Scientist: The target is an archaeal nucleotidyltransferase domain-containing protein, with this sequence: MFRGLWDEAVSAFSFRLRQELGNLLLCVVASPREDAQVKGANVLVVLAEDRFELRARVLEVARSVGREVKSITITPFITTAEDEYVIRVFQESWKRGTDA

The starting design is a 94-residue minibinder: DEDEDDLLIIIFLPASPGESVKALLIRIRYDEDEDDDDEAFYRVEISELTKDPSGNRTIRLIDRLTLRVKDVDDDDKPVLALLDGGNPVFWRLN

Where do they meet?

Colleague: The binder's first strand pairs with target strand L26 to A30. On one side lies the target helix bearing D7, S14, F15 and R18, and on the other the helix bearing Q91, W94 and K95. All structures and binding outcomes here are computed, not measured.

Scientist: The first step combines L7->I in the first strand and V21->W in the second. What happens?

Colleague: Predicted affinity falls sharply. L7 rests against target V29 and W94, while V21 grazes target R18. The variant cannot be placed reliably, so neither replacement can be singled out.

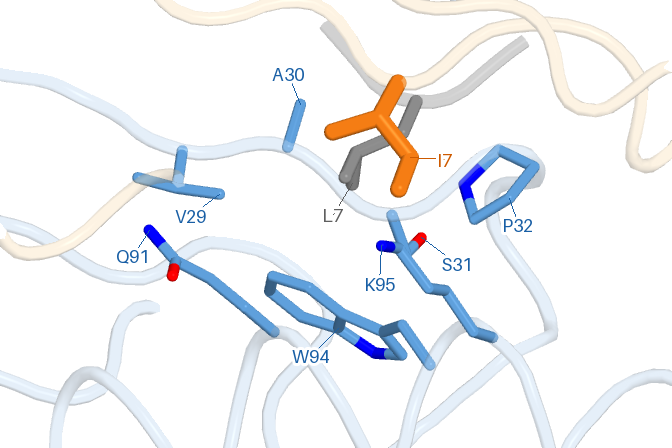
L7->I near target V29 and W94, with the old side chain gray, the new one orange and target residues blue. Throughout, dashed lines are the polar contacts of just the one model drawn; the text counts only contacts that most of the models share.

Scientist: What about E4->K in the opening loop, with Y42->E in the third strand?

Colleague: The pair is predicted to be harmless, though no improvement, so the start remains the current lead. K4 gives up only a faint contact. E42 replaces tyrosine's packing against target K95 with packing plus a salt bridge, perhaps offset by repulsion from target E92.

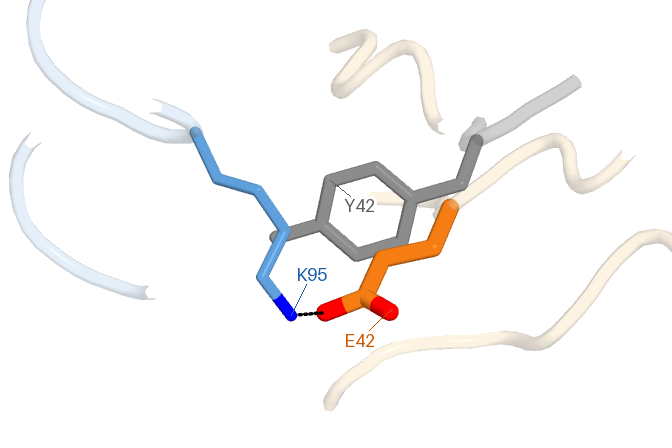
Y42->E beside target K95.

Scientist: And L8->K with I11->Y, both in the first strand?

Colleague: This ranks higher and becomes the current lead. Position 8 keeps its backbone hydrogen bond to target A30, but trades contact with target V10 for a salt bridge to D7 and a hydrogen bond to P32's backbone. Y11 meets target C27, as isoleucine does. The charge pairing plausibly helps, but is not tested alone.

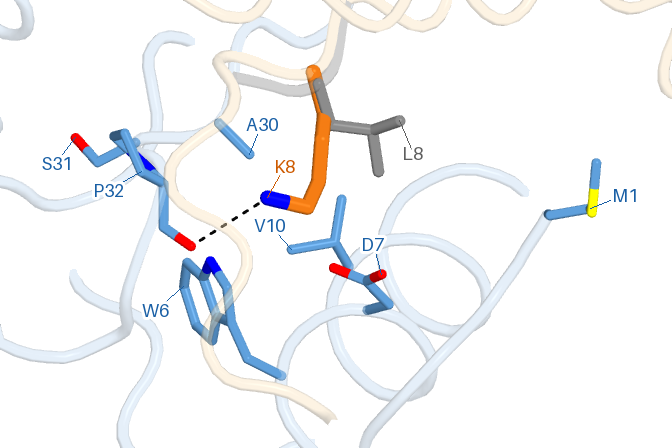
L8->K near target D7, V10, A30 and P32.

Scientist: Next, P14->L in the loop after that strand, and L80->F in the helix?

Colleague: They are predicted to impair binding severely. L14 makes firmer contact with target N23 than proline does, but F80 loses leucine's contacts with target E84 and I87 and only brushes Q91. The ring may fit poorly there.

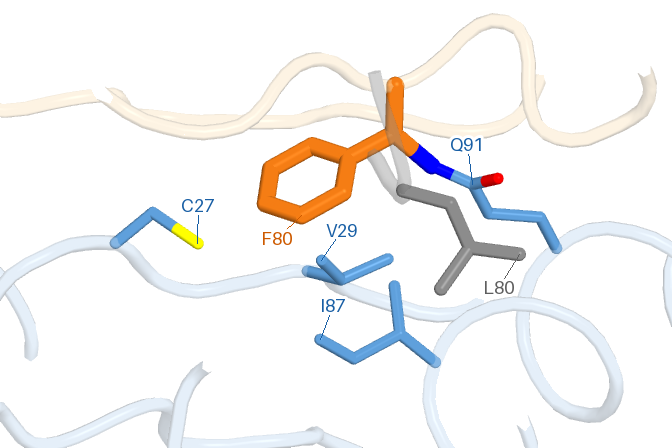
L80->F near target I87 and Q91, with the old binder laid onto the new pose.

Scientist: Suppose L80->F comes with F12->P, at the end of the first strand?

Colleague: Predicted affinity falls steeply. F12 lies against target S14, F15, R18 and L25, and bonds to L26 backbone to backbone. Proline, which has no amide hydrogen, loses that bond and keeps only R18 and L25. F80 again loses E84 and I87, so either replacement could contribute.

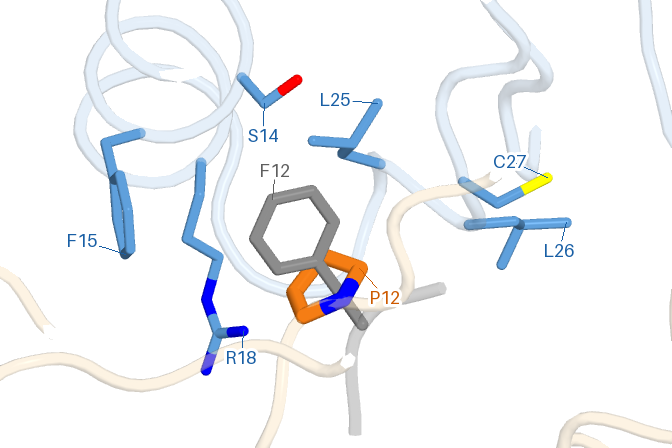
F12->P near target S14, F15, R18, L25 and L26.

Scientist: How do R27->I, Y30->D and E45->K fare, in the second and third strands?

Colleague: They rank far lower. Gone are R27's salt bridge to target D7 and hydrogen bond to M1, E45's salt bridge to target R3, and Y30's packing against target W94 and K95. None of the new side chains finds a lasting partner.

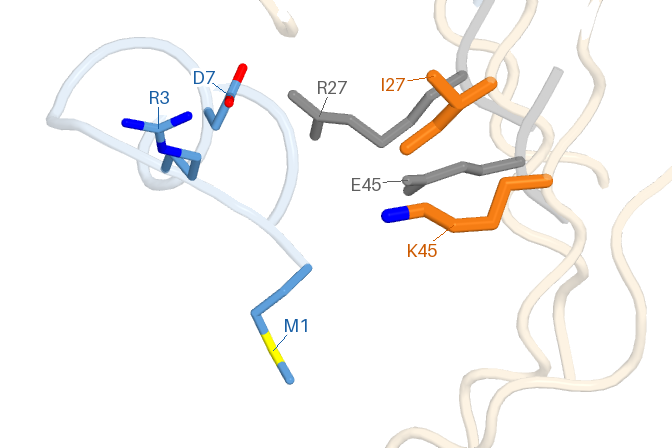
R27->I and E45->K near target M1, R3 and D7.

Scientist: And Y30->W, with I59->L in the fourth strand?

Colleague: That is predicted to be harmful. The larger ring shifts from target W94 and K95 to K95 and R96, while L59 settles against target M1. Binder L80 and L83 also lose contacts, suggesting a cost along the helix.

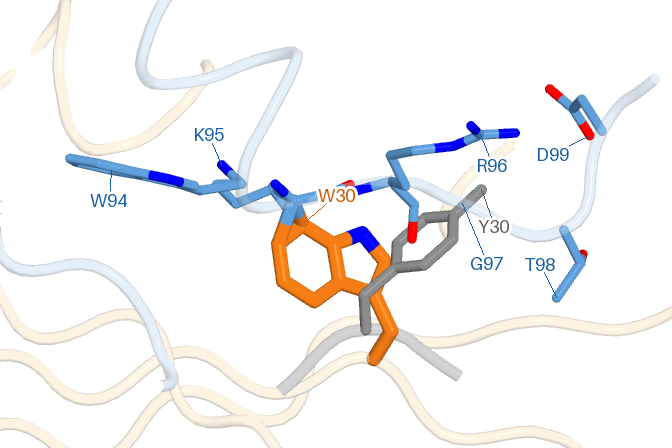
Y30->W near target W94, K95 and R96.

Scientist: What of D5->A in the opening loop, with K8->P and V21->L?

Colleague: Predicted affinity falls a long way, and the model finds no dependable placement. In the current lead, D5 pairs with target R33, K8 with target D7, and V21 touches target F15 and R18. Proline removes K8's charge and probably disrupts strand pairing at target A30, though its share is uncertain.

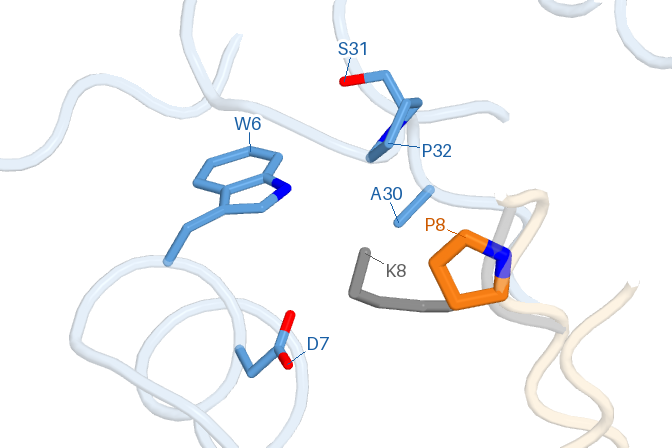
K8->P near target D7, A30 and P32.

Scientist: Then Y11->I with L80->A?

Colleague: The design ranks lower. I11 only skims target C27, which tyrosine contacts properly, and alanine seems too short to reach target E84 and I87 as leucine does.

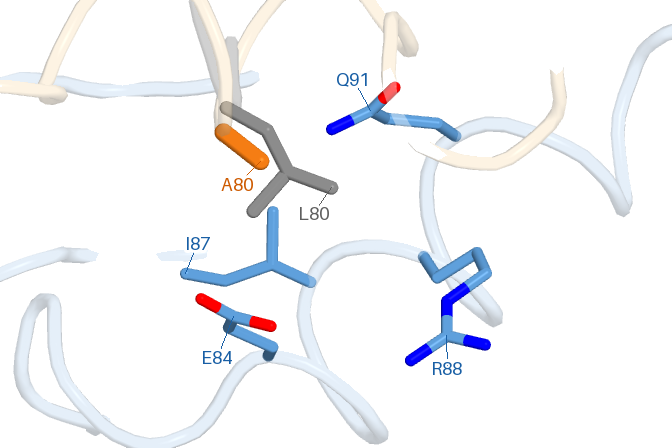
L80->A near target E84, I87 and Q91.

Scientist: How about F12->D, the adjacent L13->Y, and R57->N in the fourth strand?

Colleague: These are predicted to be very harmful, and no trustworthy complex emerges. The current lead has hydrogen bonds from L13's backbone to target R18 and from R57 to target S11. Aspartate would put a charge where F12's ring nestles against target F15 and L25, a plausible but unisolated cause.

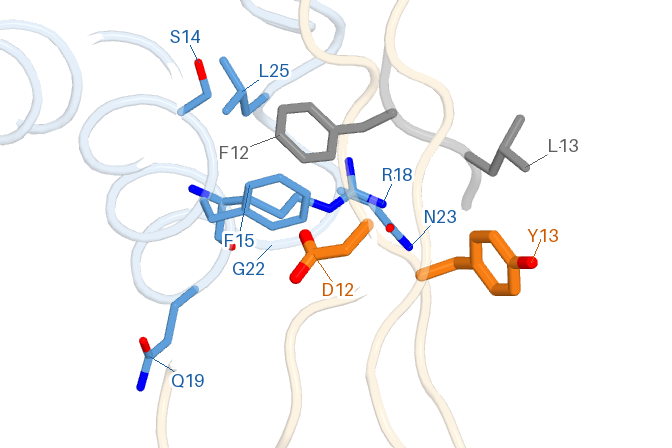
F12->D and L13->Y near target F15, R18 and L25, with the variant laid onto the earlier design's pose.

Scientist: And I9->F, Y30->F and R64->F, all in strands?

Colleague: Together they rank much lower. F9 keeps target V29 and adds Q91, F30 keeps target W94 and K95, and position 64 stays off the target. Binder V79 and L80 lose some packing, but the contacts hardly explain so large a drop.

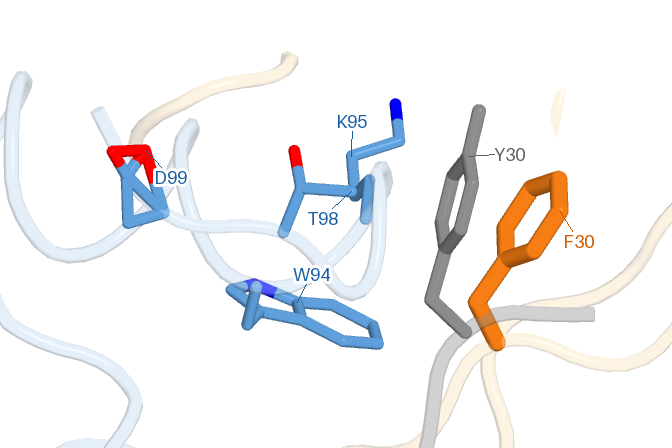
Y30->F near target W94 and K95.

Scientist: What does A15->S, in a loop, do alongside I59->D?

Colleague: Predicted affinity holds about level, and the current lead stays. The hydrogen bond from position 15 to target N23 uses the binder's backbone, so serine preserves it. D59 turns a faint touch on target M1 into a hydrogen bond, without evident net benefit.

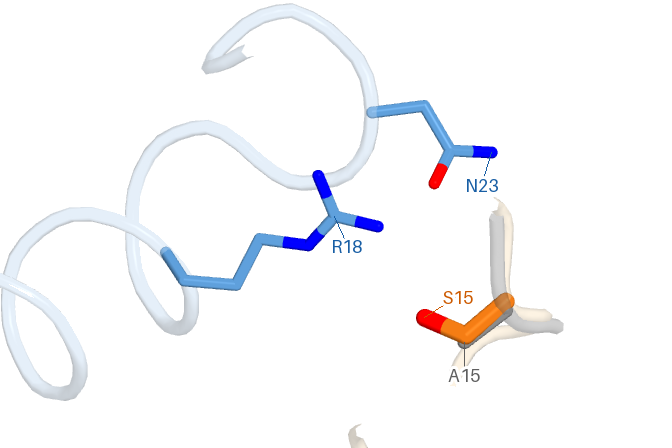
A15->S near target R18 and N23.

Scientist: Now D5->P, I10->Y in the first strand, and R57->L?

Colleague: These are predicted to improve binding, and join K8 and Y11 in the current lead. Y10 keeps the backbone bond to target V28 and spreads from S14 onto V10, S11 and F15. L57 exchanges a hydrogen bond to target S11 for packing against F15, and P5 exchanges the salt bridge to target R33 for packing against P32 and R33. Fuller coverage of the target helix may explain the gain, although no replacement is isolated.

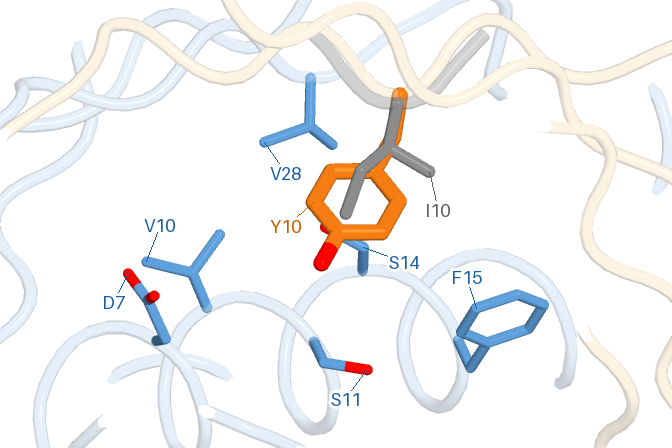
I10->Y near target V10, S11, S14, F15 and V28.

Scientist: What do F12->P and L80->F do on this background?

Colleague: Predicted affinity falls drastically, and the binder's position becomes uncertain. L80 here only grazes target R88 and Q91, so suspicion falls mainly on losing F12's ring and its backbone bond to target L26.

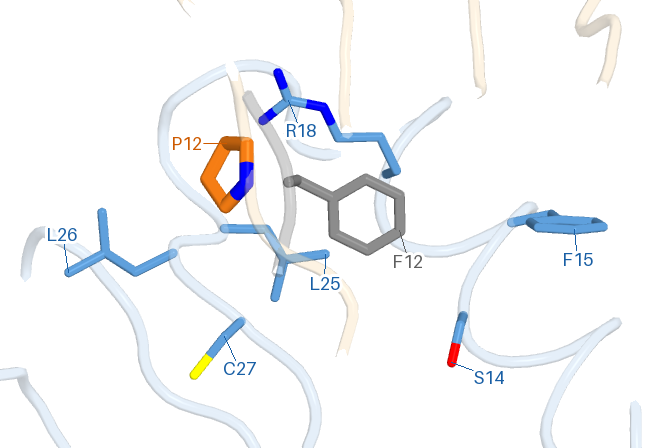
F12->P near target F15, R18, L25 and L26.

Scientist: And I9->V and I59->D, with V79->F in the helix?

Colleague: They rank about the same and are not kept. The smaller valine still reaches target V29, D59 picks up target M1, and position 79 moves from target Q91 to K95. These positions appear to have some latitude.

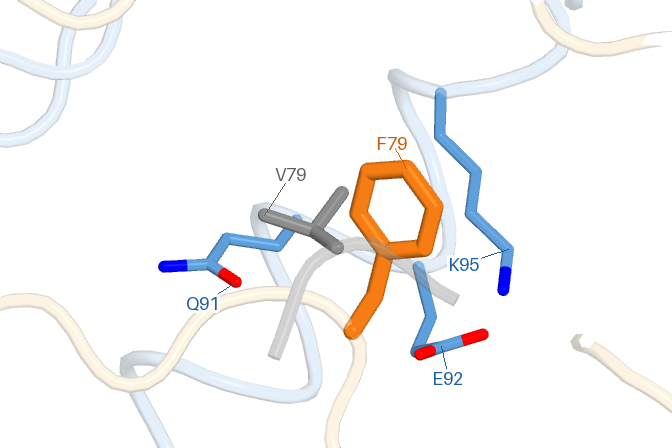
V79->F near target Q91 and K95.

Scientist: What about K22->R in the second strand, D75->A in a loop and A81->E in the helix?

Colleague: The combination is predicted to be harmful. None holds a steady target contact before or after. Binder Y30 loses target R96 and V79 loses target Q91, so the effect may be indirect.

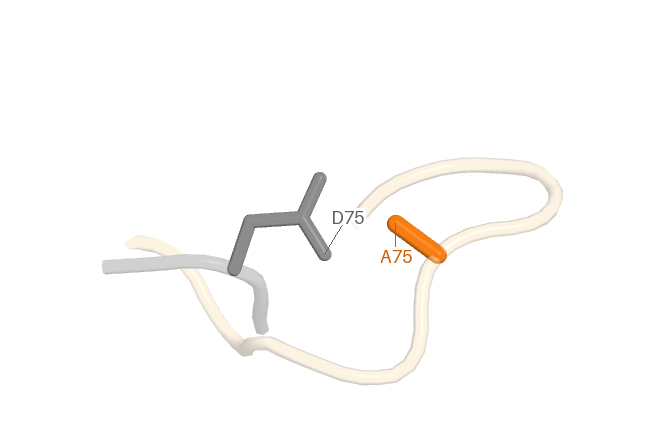
D75->A, with the old binder laid onto the new pose and no target residue close enough to draw.

Scientist: And F12->P paired with I59->D?

Colleague: That ranks far lower. D59 gains a salt bridge to target R3, but P12 loses target F15 and the bond to L26. The binder shifts, and its K8 loses packing against target D7 and A30. Since D59 is tolerated in other combinations, proline is the likely cause.

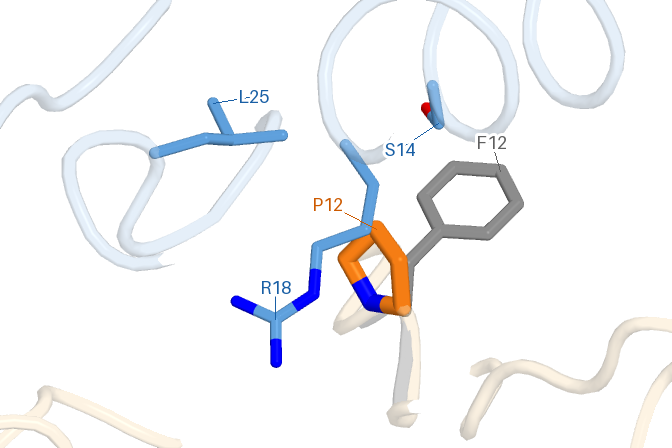
F12->P near target S14, R18 and L25, with the old binder laid onto the new pose.

Scientist: How do E4->P and L49->R, in the third strand, compare?

Colleague: They are predicted to be harmless, with no gain to keep. P4 drops a marginal contact with target R3. R49 still lies against target F15, presumably using its hydrocarbon stem much as leucine does.

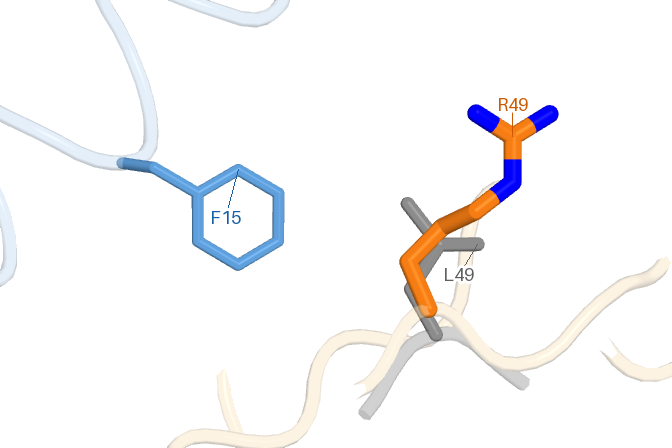
L49->R beside target F15.

Scientist: Which design is best overall?

Colleague: The one carrying D5->P, L8->K, I10->Y, I11->Y and R57->L. It ranks higher than the start, and its interface is confidently predicted.

Its sequence is: DEDEPDLKIYYFLPASPGESVKALLIRIRYDEDEDDDDEAFYRVEISELTKDPSGNLTIRLIDRLTLRVKDVDDDDKPVLALLDGGNPVFWRLN

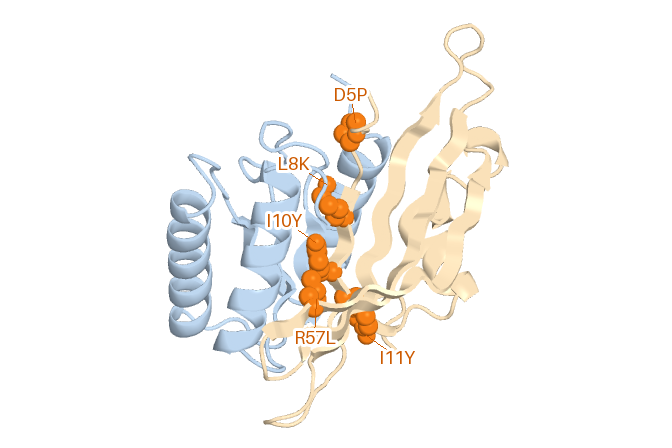
The whole final complex, with the target pale blue, the binder pale orange and side chains that differ from the start as orange spheres.

Scientist: So what does this target want from a binder?

Colleague: The predictions favor an intact edge strand, with binder positions 8, 10 and 12 bonded to the backbone of target A30, V28 and L26. They favor aromatic rings at 10 and 12 against the target helix around S14 and F15, with L57 alongside, and positive charges at 8 and 27 facing target D7. On the other flank, the best design has aliphatic side chains at 7, 9 and 79, meeting target W94, V29 and Q91, and it retains Y30 and L80.

Binder positions 4, 15, 49 and 59 look tolerant. The predictions argue against proline at 8 or 12, aspartate at 12, and stripping the charge pairs with target R3 and D7. Since every step combines replacements, these preferences remain inferences.